# Mutating a minibinder against archaeal ribonuclease P protein component 1

Target, archaeal ribonuclease P protein component 1 (possibly a single domain of it): MEGKCYKITKENVLAHELIGLKTSVIESTDPKRVGVKGIILDETQKTFIINSSGVKKIIPKKECVFEFDLNGEKVLIEGKKILKRSEERTKDYRG

Starting binder, 84 residues: SRERERILEELNAMLVEVREVNQKGNDSKKELKAFRREMMRRFNALAKRSKKVARFAKRFRRVINLPLYFLILFLVRVIRALRQ

This is the structural model for those sequences.
Amino acid sequence: MEGKCYKITKENVLAHELIGLKTSVIESTDPKRVGVKGIILDETQKTFIINSSGVKKIIPKKECVFEFDLNGEKVLIEGKKILKRSEERTKDYRG
Amino acid sequence: SRERERILEELNAMLVEVREVNQKGNDSKKELKAFRREMMRRFNALAKRSKKVARFAKRFRRVINLPLYFLILFLVRVIRALRQ
């Protein structure tokens, strides 16, 4: 442990665990997905499962752009860049 | 089951709170100690309600005193275990 900072940032978000983060779908090939927002409940290789106002929605990653609010800073992530399971992306941070 | 879902809801609430505290990073030593004690209380209550959660109790005791980031990773693992 370097002892400096274990915060999620725009520089490390792709390697970070995303379950429990609030996100918004801001772009999608399916316009019905645009505006879906909520807490990520689970993540598979190809999808997020998002709790949107009490309704679980399965959102494909590849077709969407996601917005995350990281300590007041908004970060956009193209879902096609995170087509790995979180276990694969976060290996360096696992105990 | 409805009980499993209630447990998952509480775990997710805990996760959101730990993420907020970790991300802000401006709590005093006293405030952080109190927060860790509250997380311990809530986790232990869940462990009494679920054998799957109880299996993580020993690991939880090790993790609770590490930087909060590791508590985030721990809670995610518990959540996934309940969903399987």
């Amino acid at each position: 442990m370097e002892g400096k900072c274990y915060k999620i940032t725009k520089e490390n978000v792709l390697a970070h665990e995303l379950i429990g983060l609030k996100t918004s779908v801001i772009e999608s090939t399916d316009p019905k997905r645009v505006g879906v927002k909520g807490i990520i409940l689970d993540e598979t290789q190809k999808t997020f499962i998002i709790n949107s106002s009490g309704v679980k929605k399965i959102i494909p990653k590849k077709e969407c752009v996601f917005e995350f609010d990281l300590n007041g800073e908004k970060v956009l992530i193209e879902g096609k860049k995170i087509l790995k399971r979180s276990e694969e992306r976060t290996k360096d941070y696992r105990g | 089951s409805r009980e499993r879902e209630r447990i998952l809801e509480e775990l997710n609430a805990m996760l959101v709170e730990v993420r907020e505290v970790n991300q802000k990073g401006n709590d005093s030593k006293k405030e952080l100690k109190a927060f860790r004690r509250e997380m311990m209380r809530r986790f232990n209550a869940l462990a009494k309600r679920s054998k799957k959660v109880a299996r993580f109790a020993k690991r939880f005791r090790r993790v609770i005193n590490l930087p909060l980031y590791f508590l985030i990773l721990f809670l995610v693992r518990v959540i996934r275990a309940l969903r399987q």

The target site spanned loop residues Cys5 to Ile8 and the stretch from Ala15 to Leu21. It also took in strand residues Ile39, Leu41 to Glu43, Ile49, Asp69 and Leu70, along with Asn71 in a loop.

All structures and binding effects here were computed rather than measured, and may be mistaken. Each trial mutated the current lead, meaning the best binder so far, and was compared with it. The first lead was the starting binder, which the model could not place reliably on the target.

## Trial 1

Glu9 to Asp, Arg41 to Lys and Ala57 to Lys left predicted binding about the same. None of the new side chains, in binder helices 1, 2 and 3 respectively, touched the target consistently. The starting binder remained the lead.

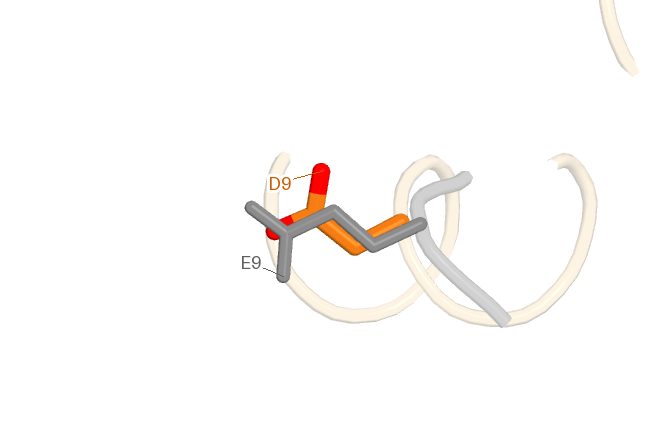
Glu9 to Asp, with no target residue near enough to draw; close-ups show old side chains in gray, new ones in orange and target residues in blue. These views use one predicted model apiece and draw its polar contacts as dashes; a bond that most other predictions lack is treated as absent in the text.

## Trial 2

Asn12 to Tyr, in helix 1, came out ahead in the prediction and was kept. Where there had been no dependable pose, the tyrosine lay against the target's Leu41 and hydrogen-bonded to its backbone. The larger, more hydrophobic side chain probably gave the helix a foothold.

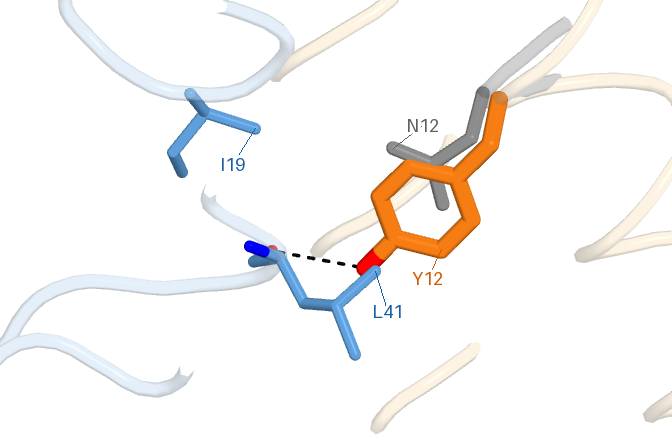
Asn12 to Tyr, with target Ile19 and Leu41.

## Trial 3

Asn22 to Gln, Gln23 to Ile and Asp27 to Tyr were together predicted to boost binding greatly, and all were carried forward. In helix 1, Gln22 retained a hydrogen bond to the backbone of target Tyr6 and added one to His16. Ile23 gave up a bond to the target's Ile8 backbone but rested against Leu70 as well as Asn71, a plausible hydrophobic gain. Position 27, in a loop, had no lasting contact before or after. The binder's Arg19 and Arg83 also gained hydrogen bonds, and no single mutation could be credited.

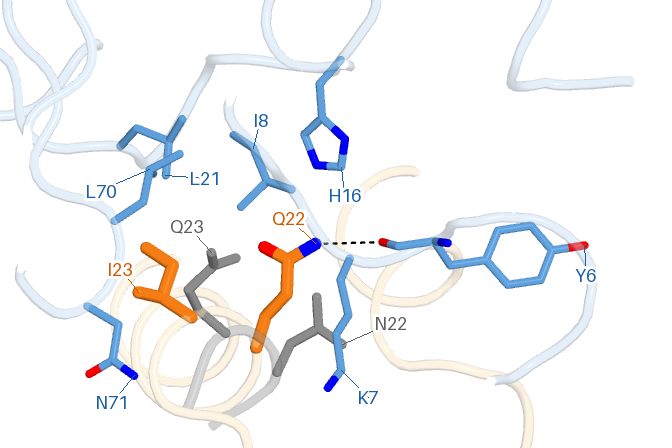
Gln23 to Ile and Asn22 to Gln, with target residues including Tyr6, Ile8, His16, Leu70 and Asn71.

## Trial 4

Val16 to Ser, Tyr69 to Met and Arg80 to Asn made a far poorer predicted binder and were dropped. Ser16 only grazed the target's Ile39, where valine had nestled. In helix 4, Met69 lost most of the tyrosine's contact with target Tyr6, His16 and Tyr93, while the neutral Asn80 could not replace salt bridges to Asp42 and Glu87. The pose shifted, and any of these losses could have contributed.

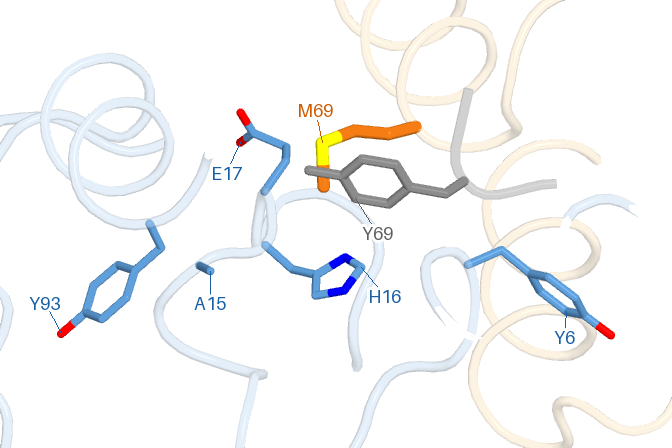
Tyr69 to Met, with target Tyr6, Ala15, His16, Glu17 and Tyr93.

## Trial 5

Tyr69 to Lys alone underperformed badly in silico and was rejected. The lysine touched target Tyr93 and bonded to its backbone, but no longer met Tyr6 or His16. The binder's Arg19 also lost its bond to His16. A flexible, positive side chain apparently suited this ring-lined patch poorly.

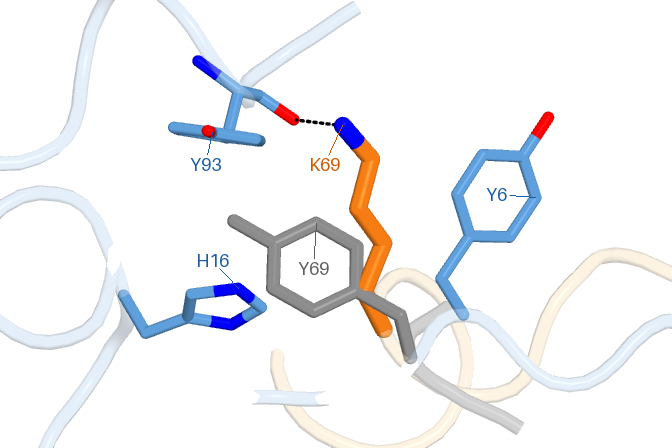
Tyr69 to Lys, with target Tyr6, His16 and Tyr93.

## Trial 6

Arg19 to His, Gln22 to Phe and Tyr69 to Asp came out level in the prediction, so the lead stood. His19 lost the bonds to target His16 and the Glu17 backbone, but kept the one to the Ile19 backbone. Phe22 traded hydrogen bonds for packing along target Tyr6, Lys7, Ile8 and His16, while Asp69 touched only Tyr93. The new ring may have offset losses elsewhere; in this combination, Tyr69 was dispensable.

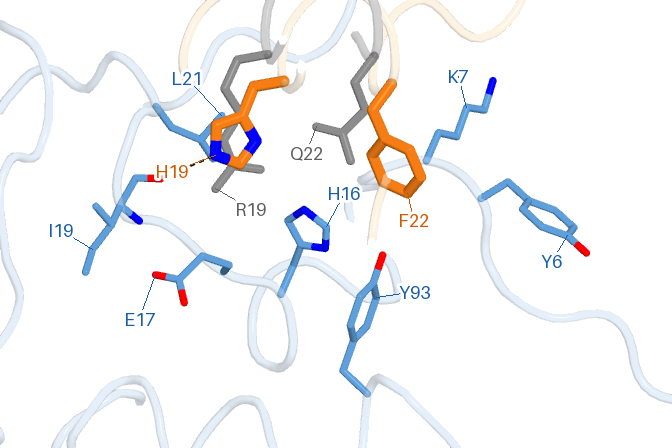
Arg19 to His and Gln22 to Phe, with target residues including Tyr6, Lys7, His16, Glu17 and Ile19.

## Trial 7

Pro67 to Glu made no real difference to predicted binding and was not adopted. Either residue leaned on the target's Tyr6, suggesting a tolerant loop position.

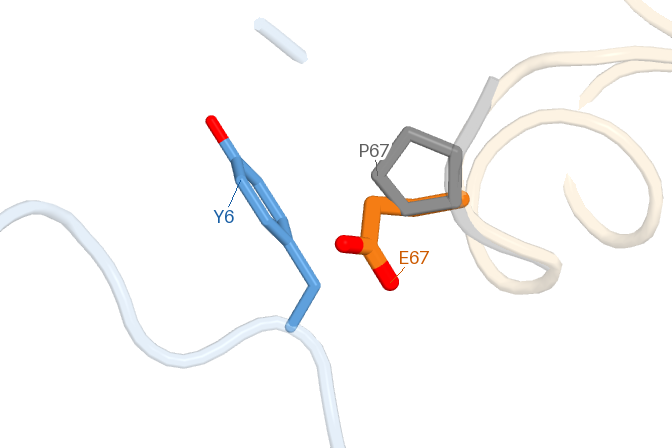
Pro67 to Glu, with target Tyr6.

## Trial 8

With Leu15 to Ile, Arg77 to Ile and Arg83 to His, the binder was predicted to bind worse, and the set was discarded. In helix 1, Ile15 still met target Ile19 but no longer reached Gly20. In helix 4, Ile77 removed a positive charge near the target's Arg94, which might have been expected to help. His83, however, lost the salt bridge to target Asp42 and the bond to the Leu41 backbone, a likely cost.

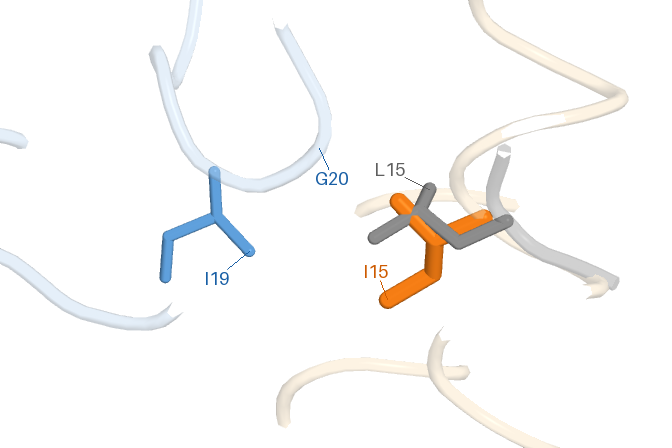
Leu15 to Ile, with target Ile19 and Gly20.

## Trial 9

Lys24 to Ser, in helix 1, came out behind in the prediction and was not kept. The lysine had only brushed target Asn71, whereas the serine's backbone hydrogen-bonded to it. The contacts did not explain the decline.

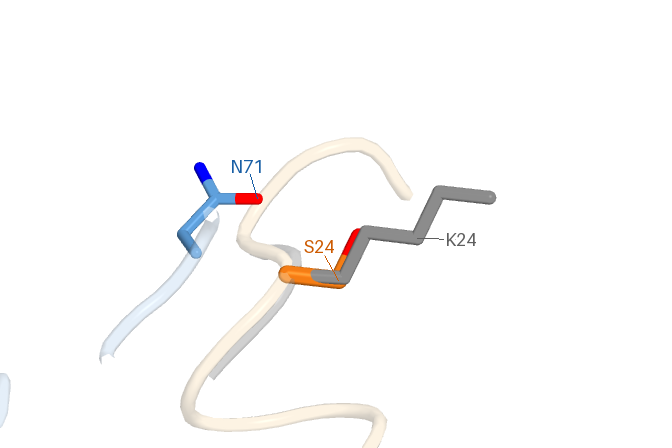
Lys24 to Ser, with target Asn71.

## Trial 10

Arg19 to Gln outperformed the current lead in silico and replaced it. Like arginine, glutamine bonded to target His16 and the backbones of Glu17 and Ile19, while lying against Gly20 and Leu21. The shorter, neutral side chain may have let helix 1 settle better: binder Val16 now met target Gly20, and binder Gln22 swapped its His16 bond for a backbone-to-backbone bond with target Ile8.

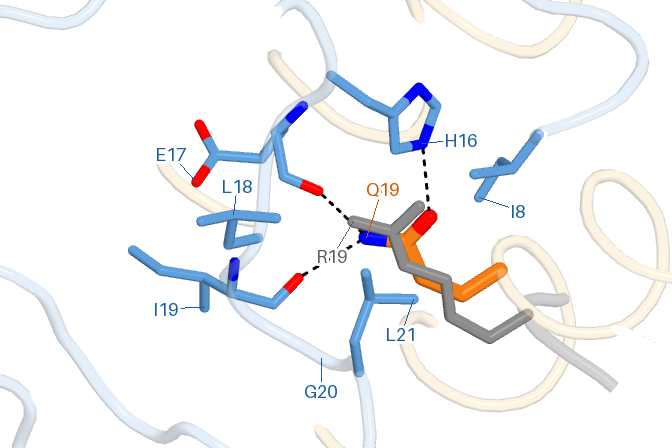
Arg19 to Gln, with target Ile8 and His16 through Leu21.

## Trial 11

Gln19 to Arg, Gln22 to Asn and Arg59 to Glu were predicted to diminish binding sharply and were set aside. Arg19 kept the backbone bonds but missed target His16, and Asn22 bonded to the backbone of target Tyr6 instead of Ile8. Position 59, in helix 3, stayed clear of the target. Undoing the previous trial's gain probably accounted for part of the drop.

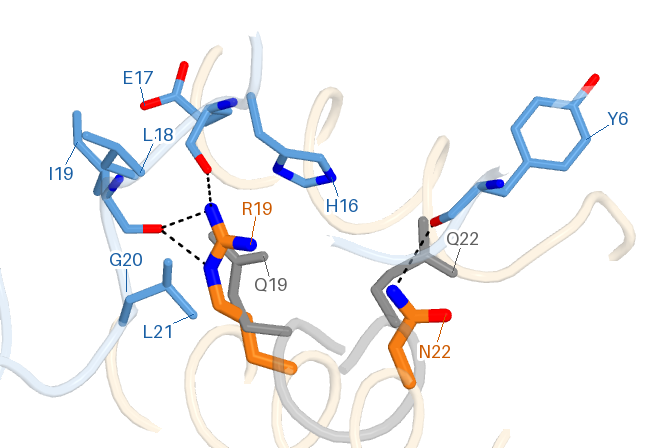
Gln19 to Arg and Gln22 to Asn, with target Tyr6 and His16 through Leu21.

## Trial 12

Ile72 to Leu, in helix 4, tied with the current lead in the prediction and was not adopted. Both isomers sat against target Glu17, so their branching seemed unimportant.

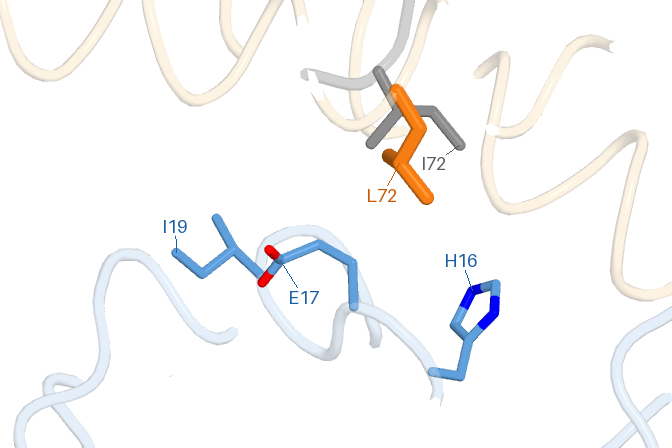
Ile72 to Leu, with target His16, Glu17 and Ile19.

## Trial 13

Gln22 to Asn alone left predicted binding essentially unchanged, and glutamine stayed. The shorter amide lost the backbone bond to target Ile8 and only skimmed that loop, while binder Pro67 and Phe70 picked up contact with target Tyr6. This mutation by itself was therefore unlikely to explain trial 11.

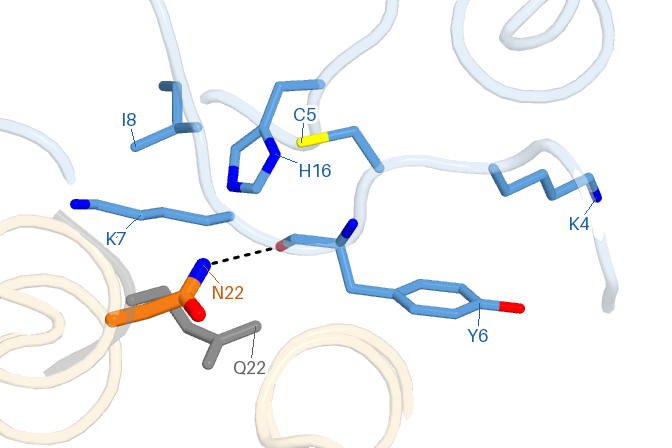
Gln22 to Asn, with target Lys4 through Ile8 and His16.

## Trial 14

Gln19 to Lys, Val21 to Thr and Ile23 to Phe came out far behind in the prediction and were dropped. The model could no longer position the binder with confidence. Val21 had made no consistent contact, so suspicion fell on the other sites. Lysine lacks the amide of Gln19, and phenylalanine may have been too bulky for the spot Ile23 filled beside target Leu21, Leu70 and Asn71.

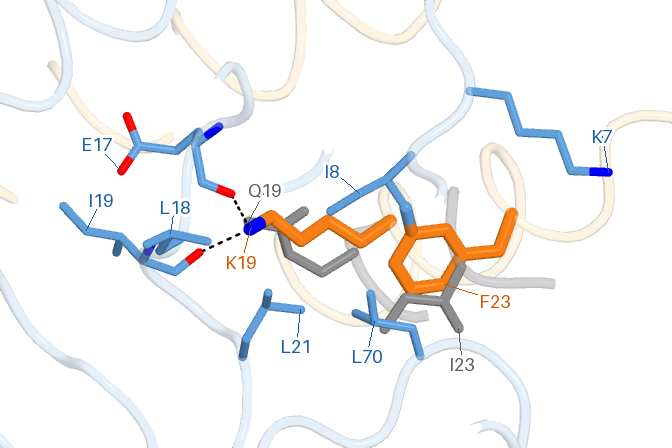
Gln19 to Lys and Ile23 to Phe, with target residues including Ile8, Glu17, Ile19, Leu21 and Leu70.

## Trial 15

Ile72 to Arg was predicted to bind far worse and was rejected. The arginine still touched target Glu17, but bonded to the backbones of Glu17 and Ile19 rather than forming a salt bridge. Binder Gln19 lost its bonds to target His16 and Glu17, turning to the Gly20 and Leu21 backbones, and binder Val16 left target Ile39. The long side chain seemed to compete with Gln19 for the same loop.

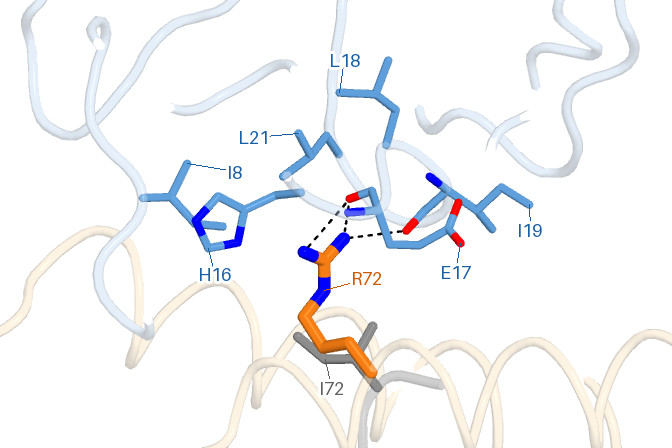
Ile72 to Arg, with target Ile8, His16 through Ile19, and Leu21.

## Trial 16

Arg83 to Gly underperformed in silico, so arginine was retained. The salt bridge to target Asp42 vanished, the pose moved, and binder Leu15 came away from target Ile19 and Gly20. Together with trial 8, this suggested that the charge pair helped hold the end of helix 4 in place.

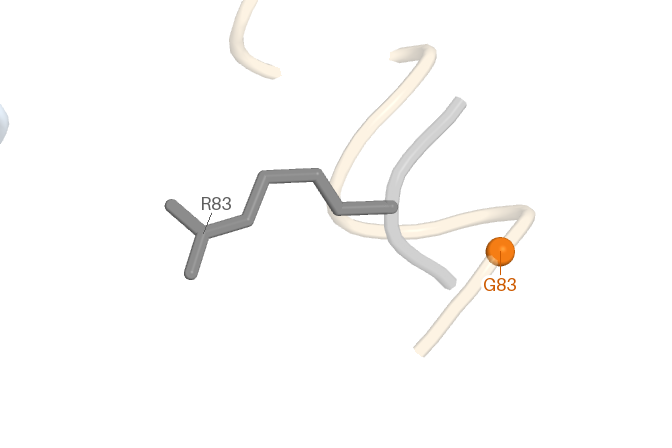
Arg83 to Gly, with the old binder laid onto the new pose and no target residue near enough to draw.

## Trial 17

Tyr12 to Met was neither a better nor a poorer predicted binder, and tyrosine stayed. Methionine preserved the contact with target Leu41 without the backbone hydrogen bond. Hydrophobic bulk, more than the hydroxyl, probably mattered here.

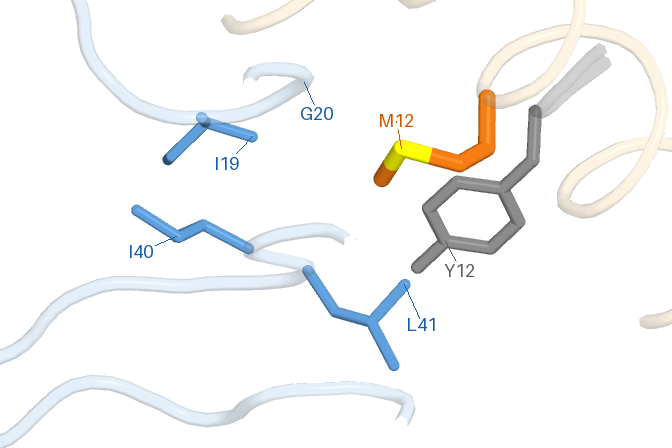
Tyr12 to Met, with target Ile19, Gly20, Ile40 and Leu41.

## The final design

The best design was the lead from trial 10, carrying Asn12 to Tyr, Arg19 to Gln, Asn22 to Gln, Gln23 to Ile and Asp27 to Tyr. It was predicted to bind far better than the starting binder, through a confidently modelled interface formed by helices 1 and 4.

Final sequence: SRERERILEELYAMLVEVQEVQIKGNYSKKELKAFRREMMRRFNALAKRSKKVARFAKRFRRVINLPLYFLILFLVRVIRALRQ

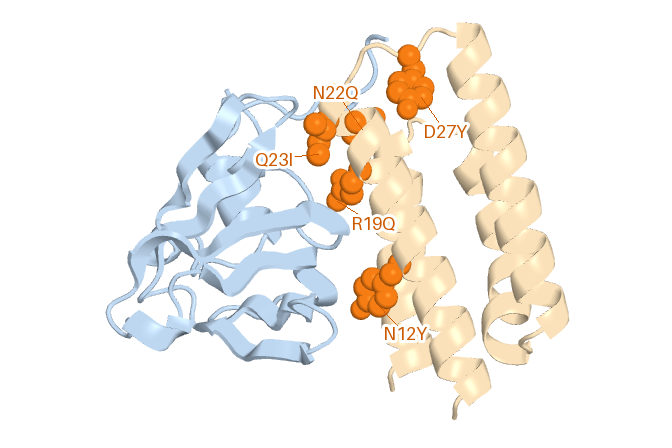
The final complex, with the target in pale blue, the binder in pale orange and side chains that differ from the start as orange spheres.

## What the target wants from a binder

On binder helix 1, the predictions favored a large, mostly hydrophobic residue at position 12, Tyr or Met, against target Leu41. They preferred Gln to Arg at position 19, bonding to target His16 and the backbone just beyond it. Leu15, Val16 and Ile23 supplied nonpolar contact with target Ile19 to Leu21, Ile39 and Leu70, though none was tested alone. Position 22 accepted either amide.

On helix 4, the predictions favored Tyr over Lys at position 69, near target His16, and Ile or Leu at position 72, which joined Leu73 and Val76 against target Glu17. Arg83 paired usefully with target Asp42; Arg80 shared that partner but was only changed alongside other mutations.

The models argued against a positive side chain at position 69 or 72, against removing the Asp42 salt bridges and, for unclear reasons, against Ser at position 24. An added hydrogen bond did not guarantee better predicted binding, especially when it displaced those of Gln19.